# Substitutions in a minibinder against flagellar FliJ

The target was a largely helical protein from Paramecium, annotated as flagellar FliJ.

Target sequence: MEKIYIEQITKQQEELDERLKQAQNYQYVEYVSSKMDDILKFQQQENSNLQQSKQFTLPVEELIGLAKELDTRFQRSIRQLQLKQEQLEIEQNKWKNQLREKEQEQLLQLEQEKNQIDKQFKERLRTIHMK

Starting binder, 94 residues in three helices: GLKELIKQIKEKFKQRLKGMKKLYKLQAQAEKVAKETGDHDEFKKILAGVIAARAQVKKLFKQAVALMVEYLQLKQGDPDKAEAEQKKHLAKLD

Predicted complex (target, then binder):
């Protein structure tokens, strides 16, 4: 009882920690998206000087850098999820094998019960014929 | 024209943000499934969605960059330079 309660609290704390990590990652995505919006707003203000072409090159390269950084984070996360998928597949196969073994054990038990009933029935028939 | 290109660029970034939010939601759902049930079939389905969402986010950014390059070239009046710059930036995203 106490051990189960402690496990539930630990799982709740782990869930909270994971949600906080996801919120921080979400804040990073919001930050990068806001930065991209700020660069776009700068371009919309129609900067008329010759430095506009230099700034164009710089803002686009900065946006590409941010997008590559985000994509690297997504690729890393996907790889971790793929590893988890492999673990779940192994656990699923183990569970399926345990179910098959339990089902075979139950069928063997039912067969033994059937044989006992058949034996008892034959003994009852033998007794009836003696009398 | 230029005003229409700005609208299209804004729309691509809006769709990309929506895609990134979907990607994070799917990642959270995958972690929840793994932790709570361990359902391999459901996890596999969600992971396929994560991979698809990442691909869409990348595609939308490439489209936004193409539109941004086109916008700046039309302001500057040099379509050959804009096309070369567009190809250069899109190649960096592959």
């Amino acid at each position: 009882m106490e051990k189960i309660y402690i496990e539930q609290i630990t799982k709740q704390q782990e869930e909270l920690d994971e949600r906080l990590k996801q919120a921080q990652n979400y804040q990073y995505v919001e930050y990068v998206s806001s930065k991209m919006d700020d660069i776009l707003k700068f371009q919309q203000q129609e900067n008329s000087n010759l430095q506009q072409s230099k700034q164009f090159t710089l803002p686009v390269e900065e946006l590409i850098g941010l997008a590559k950084e985000l994509d690297t984070r997504f690729q890393r996360s996907i790889r971790q999820l793929q590893l988890k998928q492999e673990q779940l597949e192994i656990e699923q196969n183990k569970w399926k094998n345990q179910l098959r073994e339990k089902e075979q054990e139950q069928l063997l038990q039912l067969e033994q019960e059937k044989n006992q009933i058949d034996k008892q029935f034959k003994e009852r028939l033998r007794t009836i014929h003696m009398k | 024209g230029l005003k229409e290109l700005i609208k299209q660029i804004k729309e691509k970034f809006k769709q990309r943000l929506k895609g990134m939010k979907k990607l994070y939601k799917l990642q959270a759902q995958a972690e929840k499934v793994a932790k709570e049930t361990g359902d391999h079939d459901e996890f596999k389905k969600i992971l396929a969605g994560v991979i698809a969402a990442r691909a869409q986010v990348k595609k939308l950014f490439k489209q936004a960059v193409a539109l941004m390059v086109e916008y700046l070239q039309l302001k500057q009046g040099d379509p050959d330079k804009a096309e070369a710059e567009q190809k250069k930036h899109l190649a960096k995203l592959d």

The site ran along the target's helices, where the nonpolar V29, M36, L40, L63, F74, I78 and L81 lay among polar residues such as Q43, D71, S77 and Q85. All structures and changes in binding were computed, and none was checked by experiment. Each mutant of the binder was compared with the baseline, the best design up to that point.

## I51K

The I51K mutant's predicted engagement with the target faded sharply. In the binder's second helix, I51 had rested against target I78, but with lysine no reliable complex emerged. Placing a charge against that nonpolar side chain was probably costly.

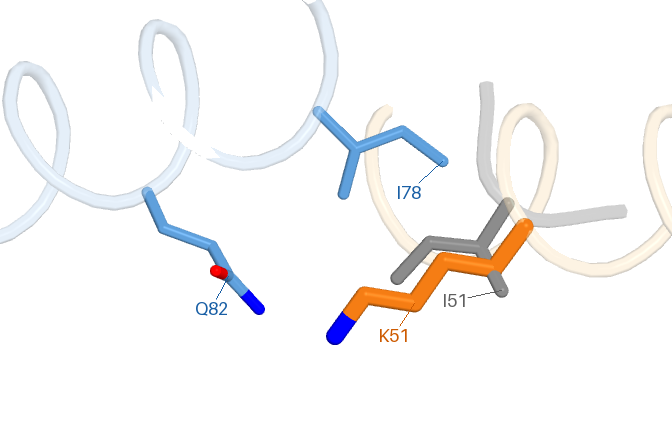
I51K beside target I78 and Q82, with the old side chain gray, the new one orange and target residues blue. Dashes in these pictures mark polar contacts in a single prediction; the text follows the consensus of the predictions, so the two can differ.

## K44Q

With K44Q, the binder was expected to bind far worse. Its second-helix K44 had lain against target Q85, and the mutant could not be placed with confidence. Glutamine removed a charge, but K44 had formed no salt bridge to the target, so the size of the loss went unexplained.

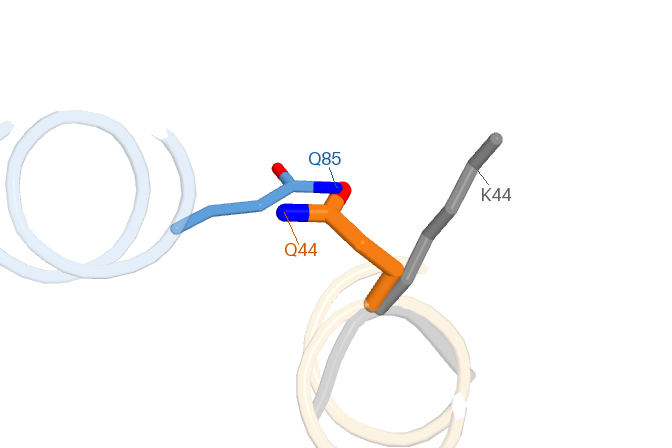
K44Q beside target Q85, superimposed on the earlier design's pose.

## E31K and G38F

The binder was changed by E31K and G38F, and predicted binding weakened. Its first-helix E31 had grazed target L81, whereas K31 formed a salt bridge with target E18. In the following loop, G38 had hardly reached target L88, whereas F38 lay against target L88 and E91.

Losses elsewhere may have outweighed these gains. Binder H40 gave up its contact with target L88 and its hydrogen bond to target Q92, and binder R16 parted from target M36. Neither substitution was kept.

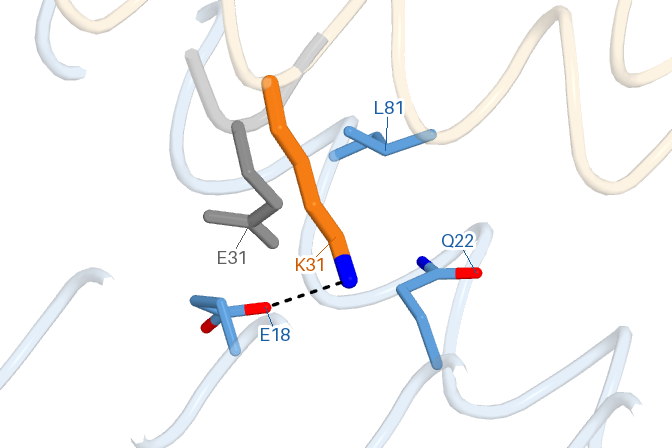
E31K with target E18, Q22 and L81.

## K21Y

Introduced into the baseline, K21Y severely impaired modelled binding. The binder's first-helix K21 had packed against and hydrogen-bonded to target Y26 while forming a salt bridge with target E30. Tyrosine could not supply that charge, which may explain why no dependable binding arrangement was found.

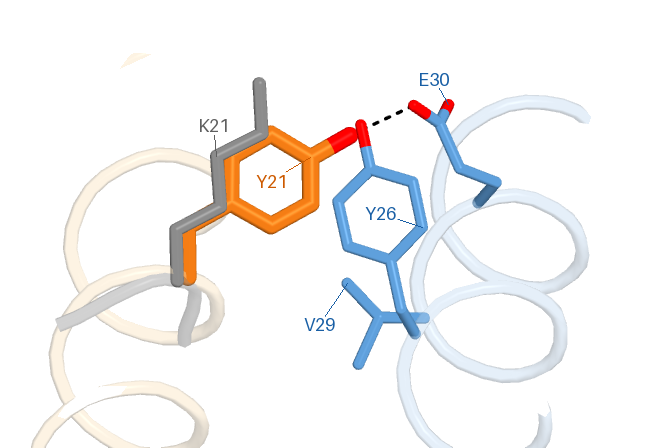
Binder substitution K21Y with target Y26, V29 and E30.

## E36L

For the E36L mutant, predicted affinity was far lower than the baseline's. E36, in the binder's first helix, had made no lasting contact with the target, and the mutant's placement was uncertain. The contacts did not account for this result.

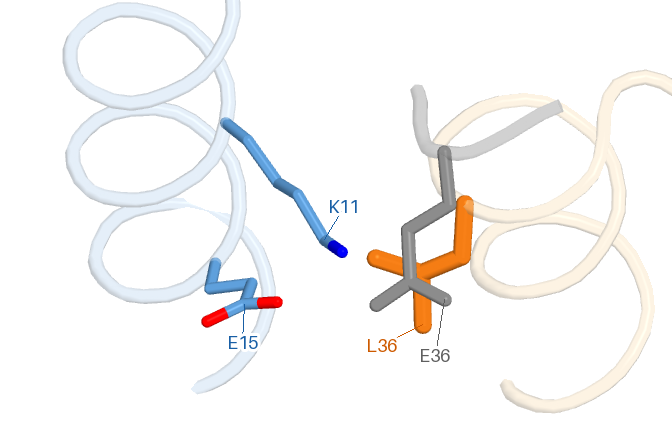
E36L with target K11 and E15.

## K44W

Under K44W, computed affinity dropped steeply. Binder K44 had touched target Q85, and tryptophan, like glutamine, yielded no trustworthy complex. Similar losses from such different side chains suggested that bulk alone was not the cause.

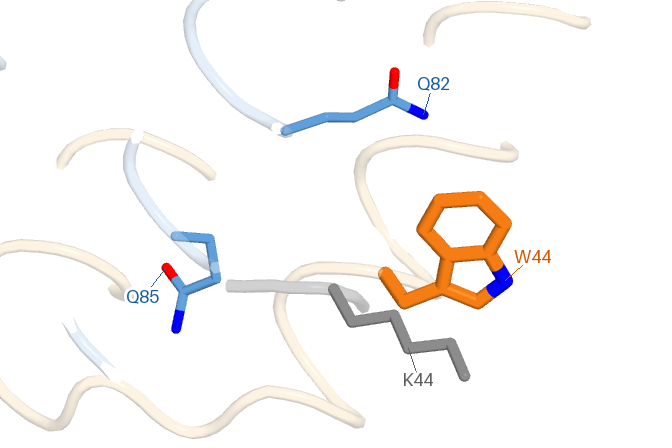
K44W with target Q82 and Q85.

## A30M

The A30M mutant's modelled hold on the target weakened greatly. A30, in the binder's first helix, had only brushed target L81. With no reliable structure for the methionine mutant, the cause remained unclear, and the starting design was still the baseline.

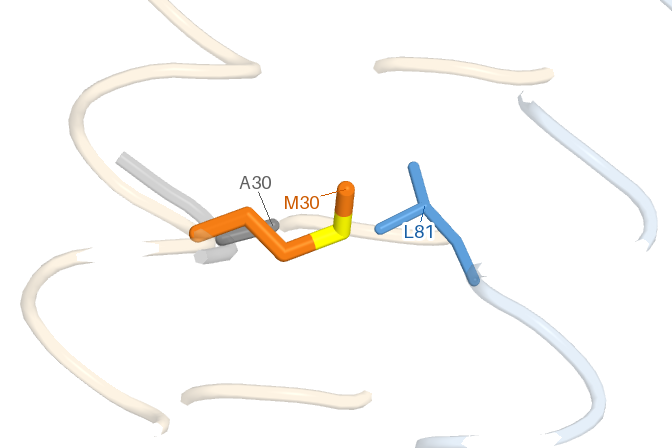
A30M beside target L81, superimposed on the earlier design's pose.

## L23Y

With L23Y, the binder was predicted to bind better, and this mutant became the baseline. Its first-helix L23 had contacted target F74. Tyrosine kept that contact, reached target I78, and hydrogen-bonded to target S77 and the backbone of F74. The larger side chain plausibly covered this mostly nonpolar patch more fully.

Elsewhere, binder L17 and V57 met target V29 and F74, respectively, and binder E31 formed a salt bridge with target K21. Binder M20 lost touch with target F74.

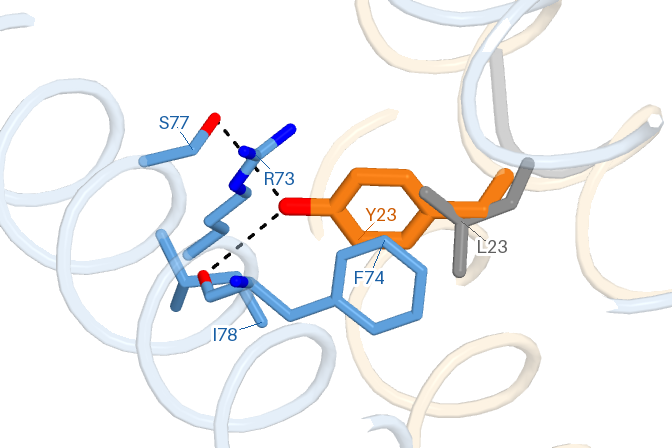
L23Y with target R73, F74, S77 and I78.

## Y23Q

The binder was changed by Y23Q, and a large loss of predicted binding followed. The ring that had covered target F74 and I78 was gone, and no convincing complex formed in the model. Since glutamine could also make hydrogen bonds, the result suggested that nonpolar surface mattered more here.

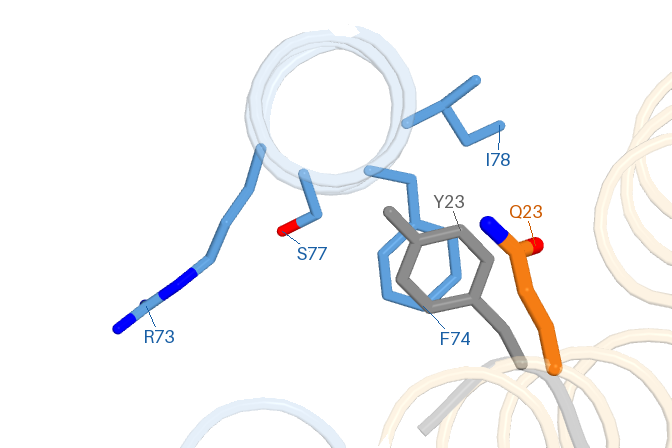
Y23Q with target R73, F74, S77 and I78.

## H40N and L47Y

Swapped into the baseline, H40N and L47Y strongly impaired predicted binding. In the binder's second helix, H40 had touched target L88, E89 and Q92, hydrogen-bonding to the last, while L47 had nestled among target L81, Q82 and Q85. Asparagine may have been too short or tyrosine too bulky, but the mutant's position was unresolved and the effects could not be separated.

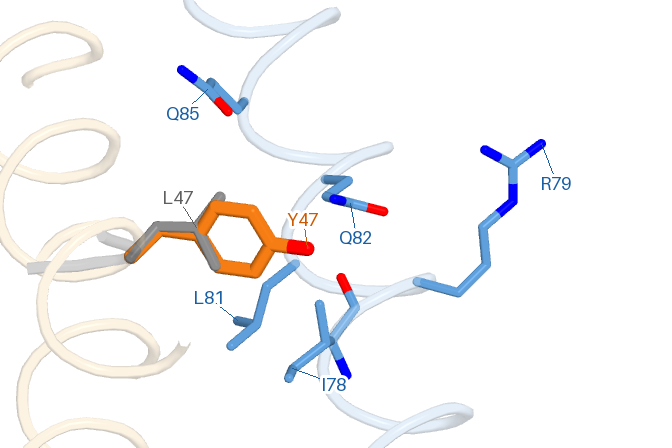
L47Y near target L81, Q82 and Q85, superimposed on the earlier design's pose.

## Y23F and L72I

For the Y23F and L72I mutant, predicted affinity was similar to that of the baseline, which was retained. Binder F23 lay against target F74, S77 and I78 without tyrosine's hydrogen bonds. In the binder's second helix, I72 kept leucine's contact with target F56 and added T57. Hydrogen bonds to target Q92 and Q43 also disappeared, while binder M20 regained target F74. The tyrosine hydroxyl seemed dispensable, although L72I could have masked a cost.

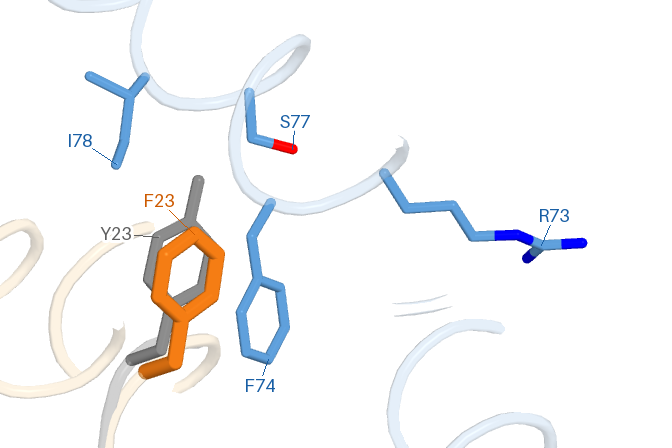
Y23F with target R73, F74, S77 and I78.

## Y24F and Y71H

Under Y24F and Y71H, computed affinity went up, and both were carried forward. The binder's first-helix Y24 had touched target N25, V29 and F74, and phenylalanine added target Y28. Its second-helix Y71 had hydrogen-bonded to the backbone of target Q43, whereas histidine both hydrogen-bonded to that residue and packed against it.

Other contacts shifted, with binder F13 gaining target L63 and binder F61 losing target M36 and I64. A closer fit at either substituted position could have produced the benefit.

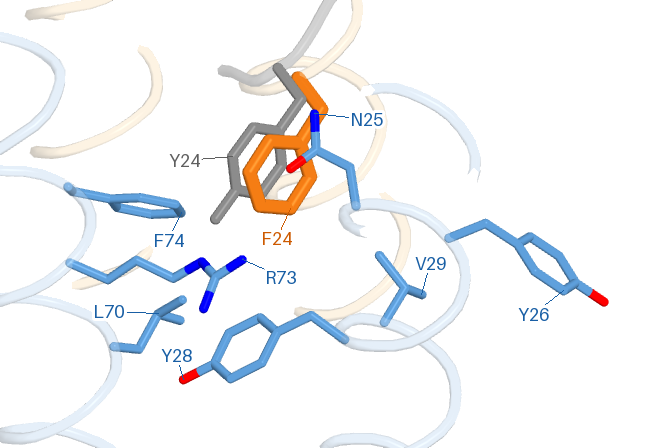
Y24F among target N25, Y28, V29 and F74.

## R16I and Y23F

With R16I and Y23F, predicted engagement intensified, and the pair entered the baseline. The binder's first-helix R16 had by then only skimmed target M36 and L63, whereas isoleucine settled against M36. Binder F23 again traded hydrogen bonds for packing across target F74, S77 and I78, and binder F24 lost target Y28.

A branched hydrocarbon plausibly suited methionine better than arginine had. Y23F had brought no gain with L72I, which pointed toward R16I, but neither substitution was tested alone.

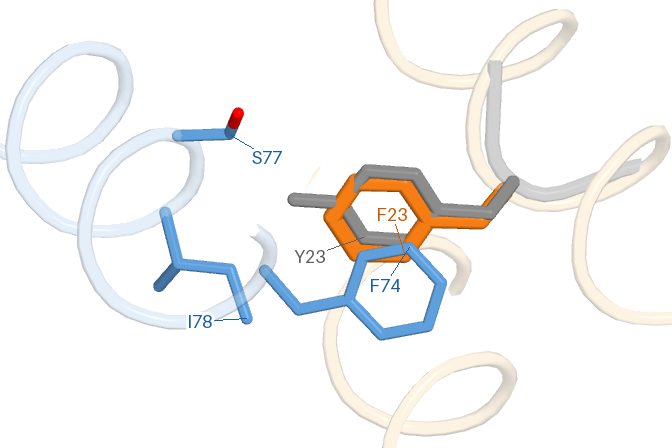
Y23F with target F74, S77 and I78.

## F23V and Q27H

Given F23V and Q27H, the binder was expected to bind about equally well, so the baseline stood. Valine retained only target F74 of the ring's partners. One helical turn away, binder H27 preserved glutamine's hydrogen bond to target S77 and added packing against target S77 and L81, perhaps offsetting the smaller side chain.

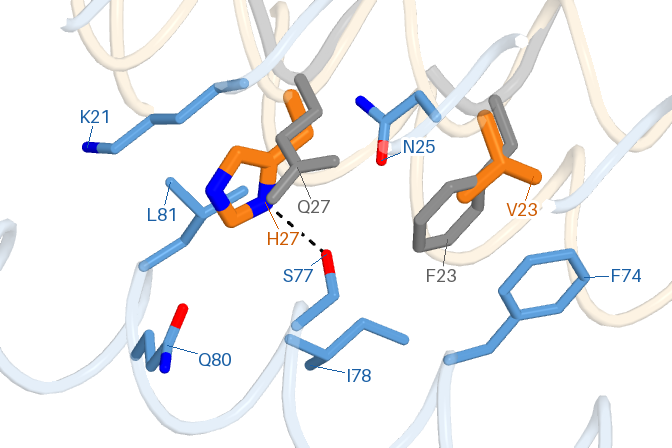
Q27H and F23V with target F74, S77, I78 and L81.

## K44H and K75Y

The binder was changed by K44H and K75Y, with no net effect on predicted binding, and neither was kept. Its K44 now scarcely met target Q85, and histidine made fuller contact. Farther along the second helix, K75 had hydrogen-bonded to the backbone of target Q43 and Q45, whereas tyrosine leaned on target E46. Added packing may have balanced the lost bonds.

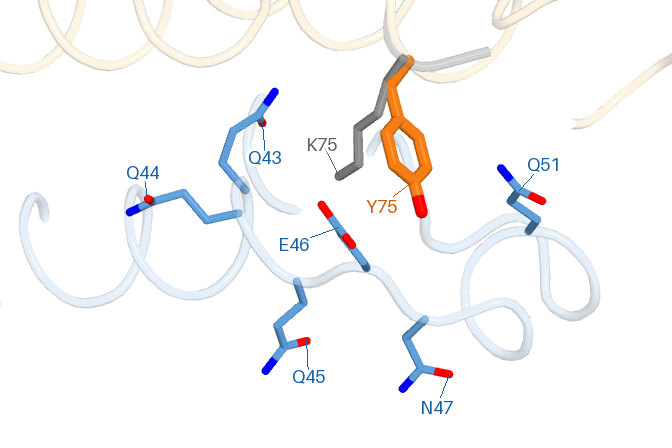
K75Y with target Q43, Q45 and E46.

## A30F and K44L

Placed in the baseline, A30F and K44L left modelled binding about the same and were not adopted. Binder F30 spread over target L81, K84 and Q85, well beyond alanine's reach, while L44, like lysine, only grazed target Q85. In a possible trade-off, binder Q27 lost its hydrogen bond to target S77, and binder A34 and H40 lost target K84 and L88, respectively. The contacts did not explain why binder positions 30 and 44 had been so sensitive earlier.

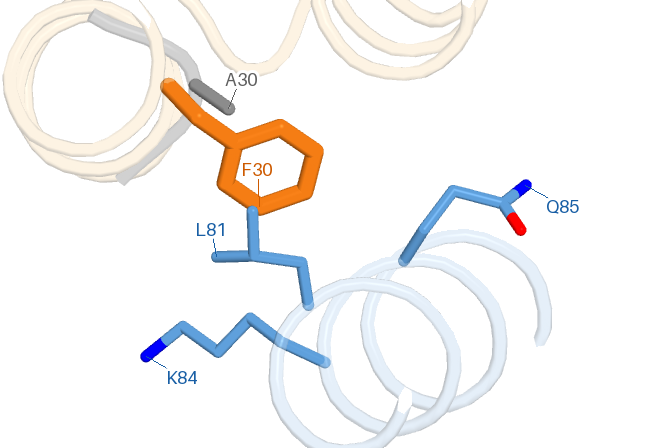
A30F with target L81, K84 and Q85.

## R16I, L23F, Y24F and Y71H together

The best design carried these four substitutions relative to the start. It was predicted to bind far better, through a confidently modelled interface.

Final sequence: GLKELIKQIKEKFKQILKGMKKFFKLQAQAEKVAKETGDHDEFKKILAGVIAARAQVKKLFKQAVALMVEHLQLKQGDPDKAEAEQKKHLAKLD

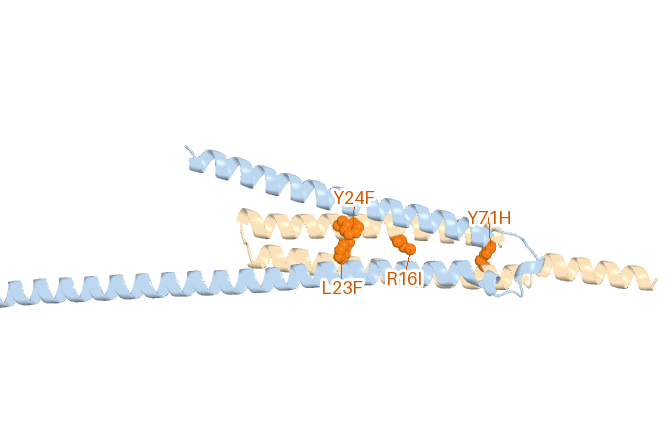
The final complex, with the target pale blue, the binder pale orange and side chains that differ from the start as orange spheres.

## What the target wanted

The predictions favored a long nonpolar face on the binder's first two helices. Binder F13, I16, L17, M20 and F24 covered the target's V29 to M36 stretch, while binder F43, L47, V50 and I51 lined its I78 to L88 stretch. Binder F61, V65 and M68 gathered around target L63. Binder position 23 suited an aromatic ring against target F74 and I78, although valine sufficed alongside H27.

The favored design also matched polar groups, pairing binder Q27 with target S77, H71 and K75 with target Q43, R54 with target D71, and E31 with target K21.

In the binder, the predictions disfavored lysine at 51, glutamine at 23, and the pairs E31K with G38F and H40N with L47Y. K21Y, A30M, E36L, K44Q and K44W were all costly in the starting design. The later tolerance of other substitutions at 30 and 44 suggested that such limits could depend on both the side chain and the surrounding sequence.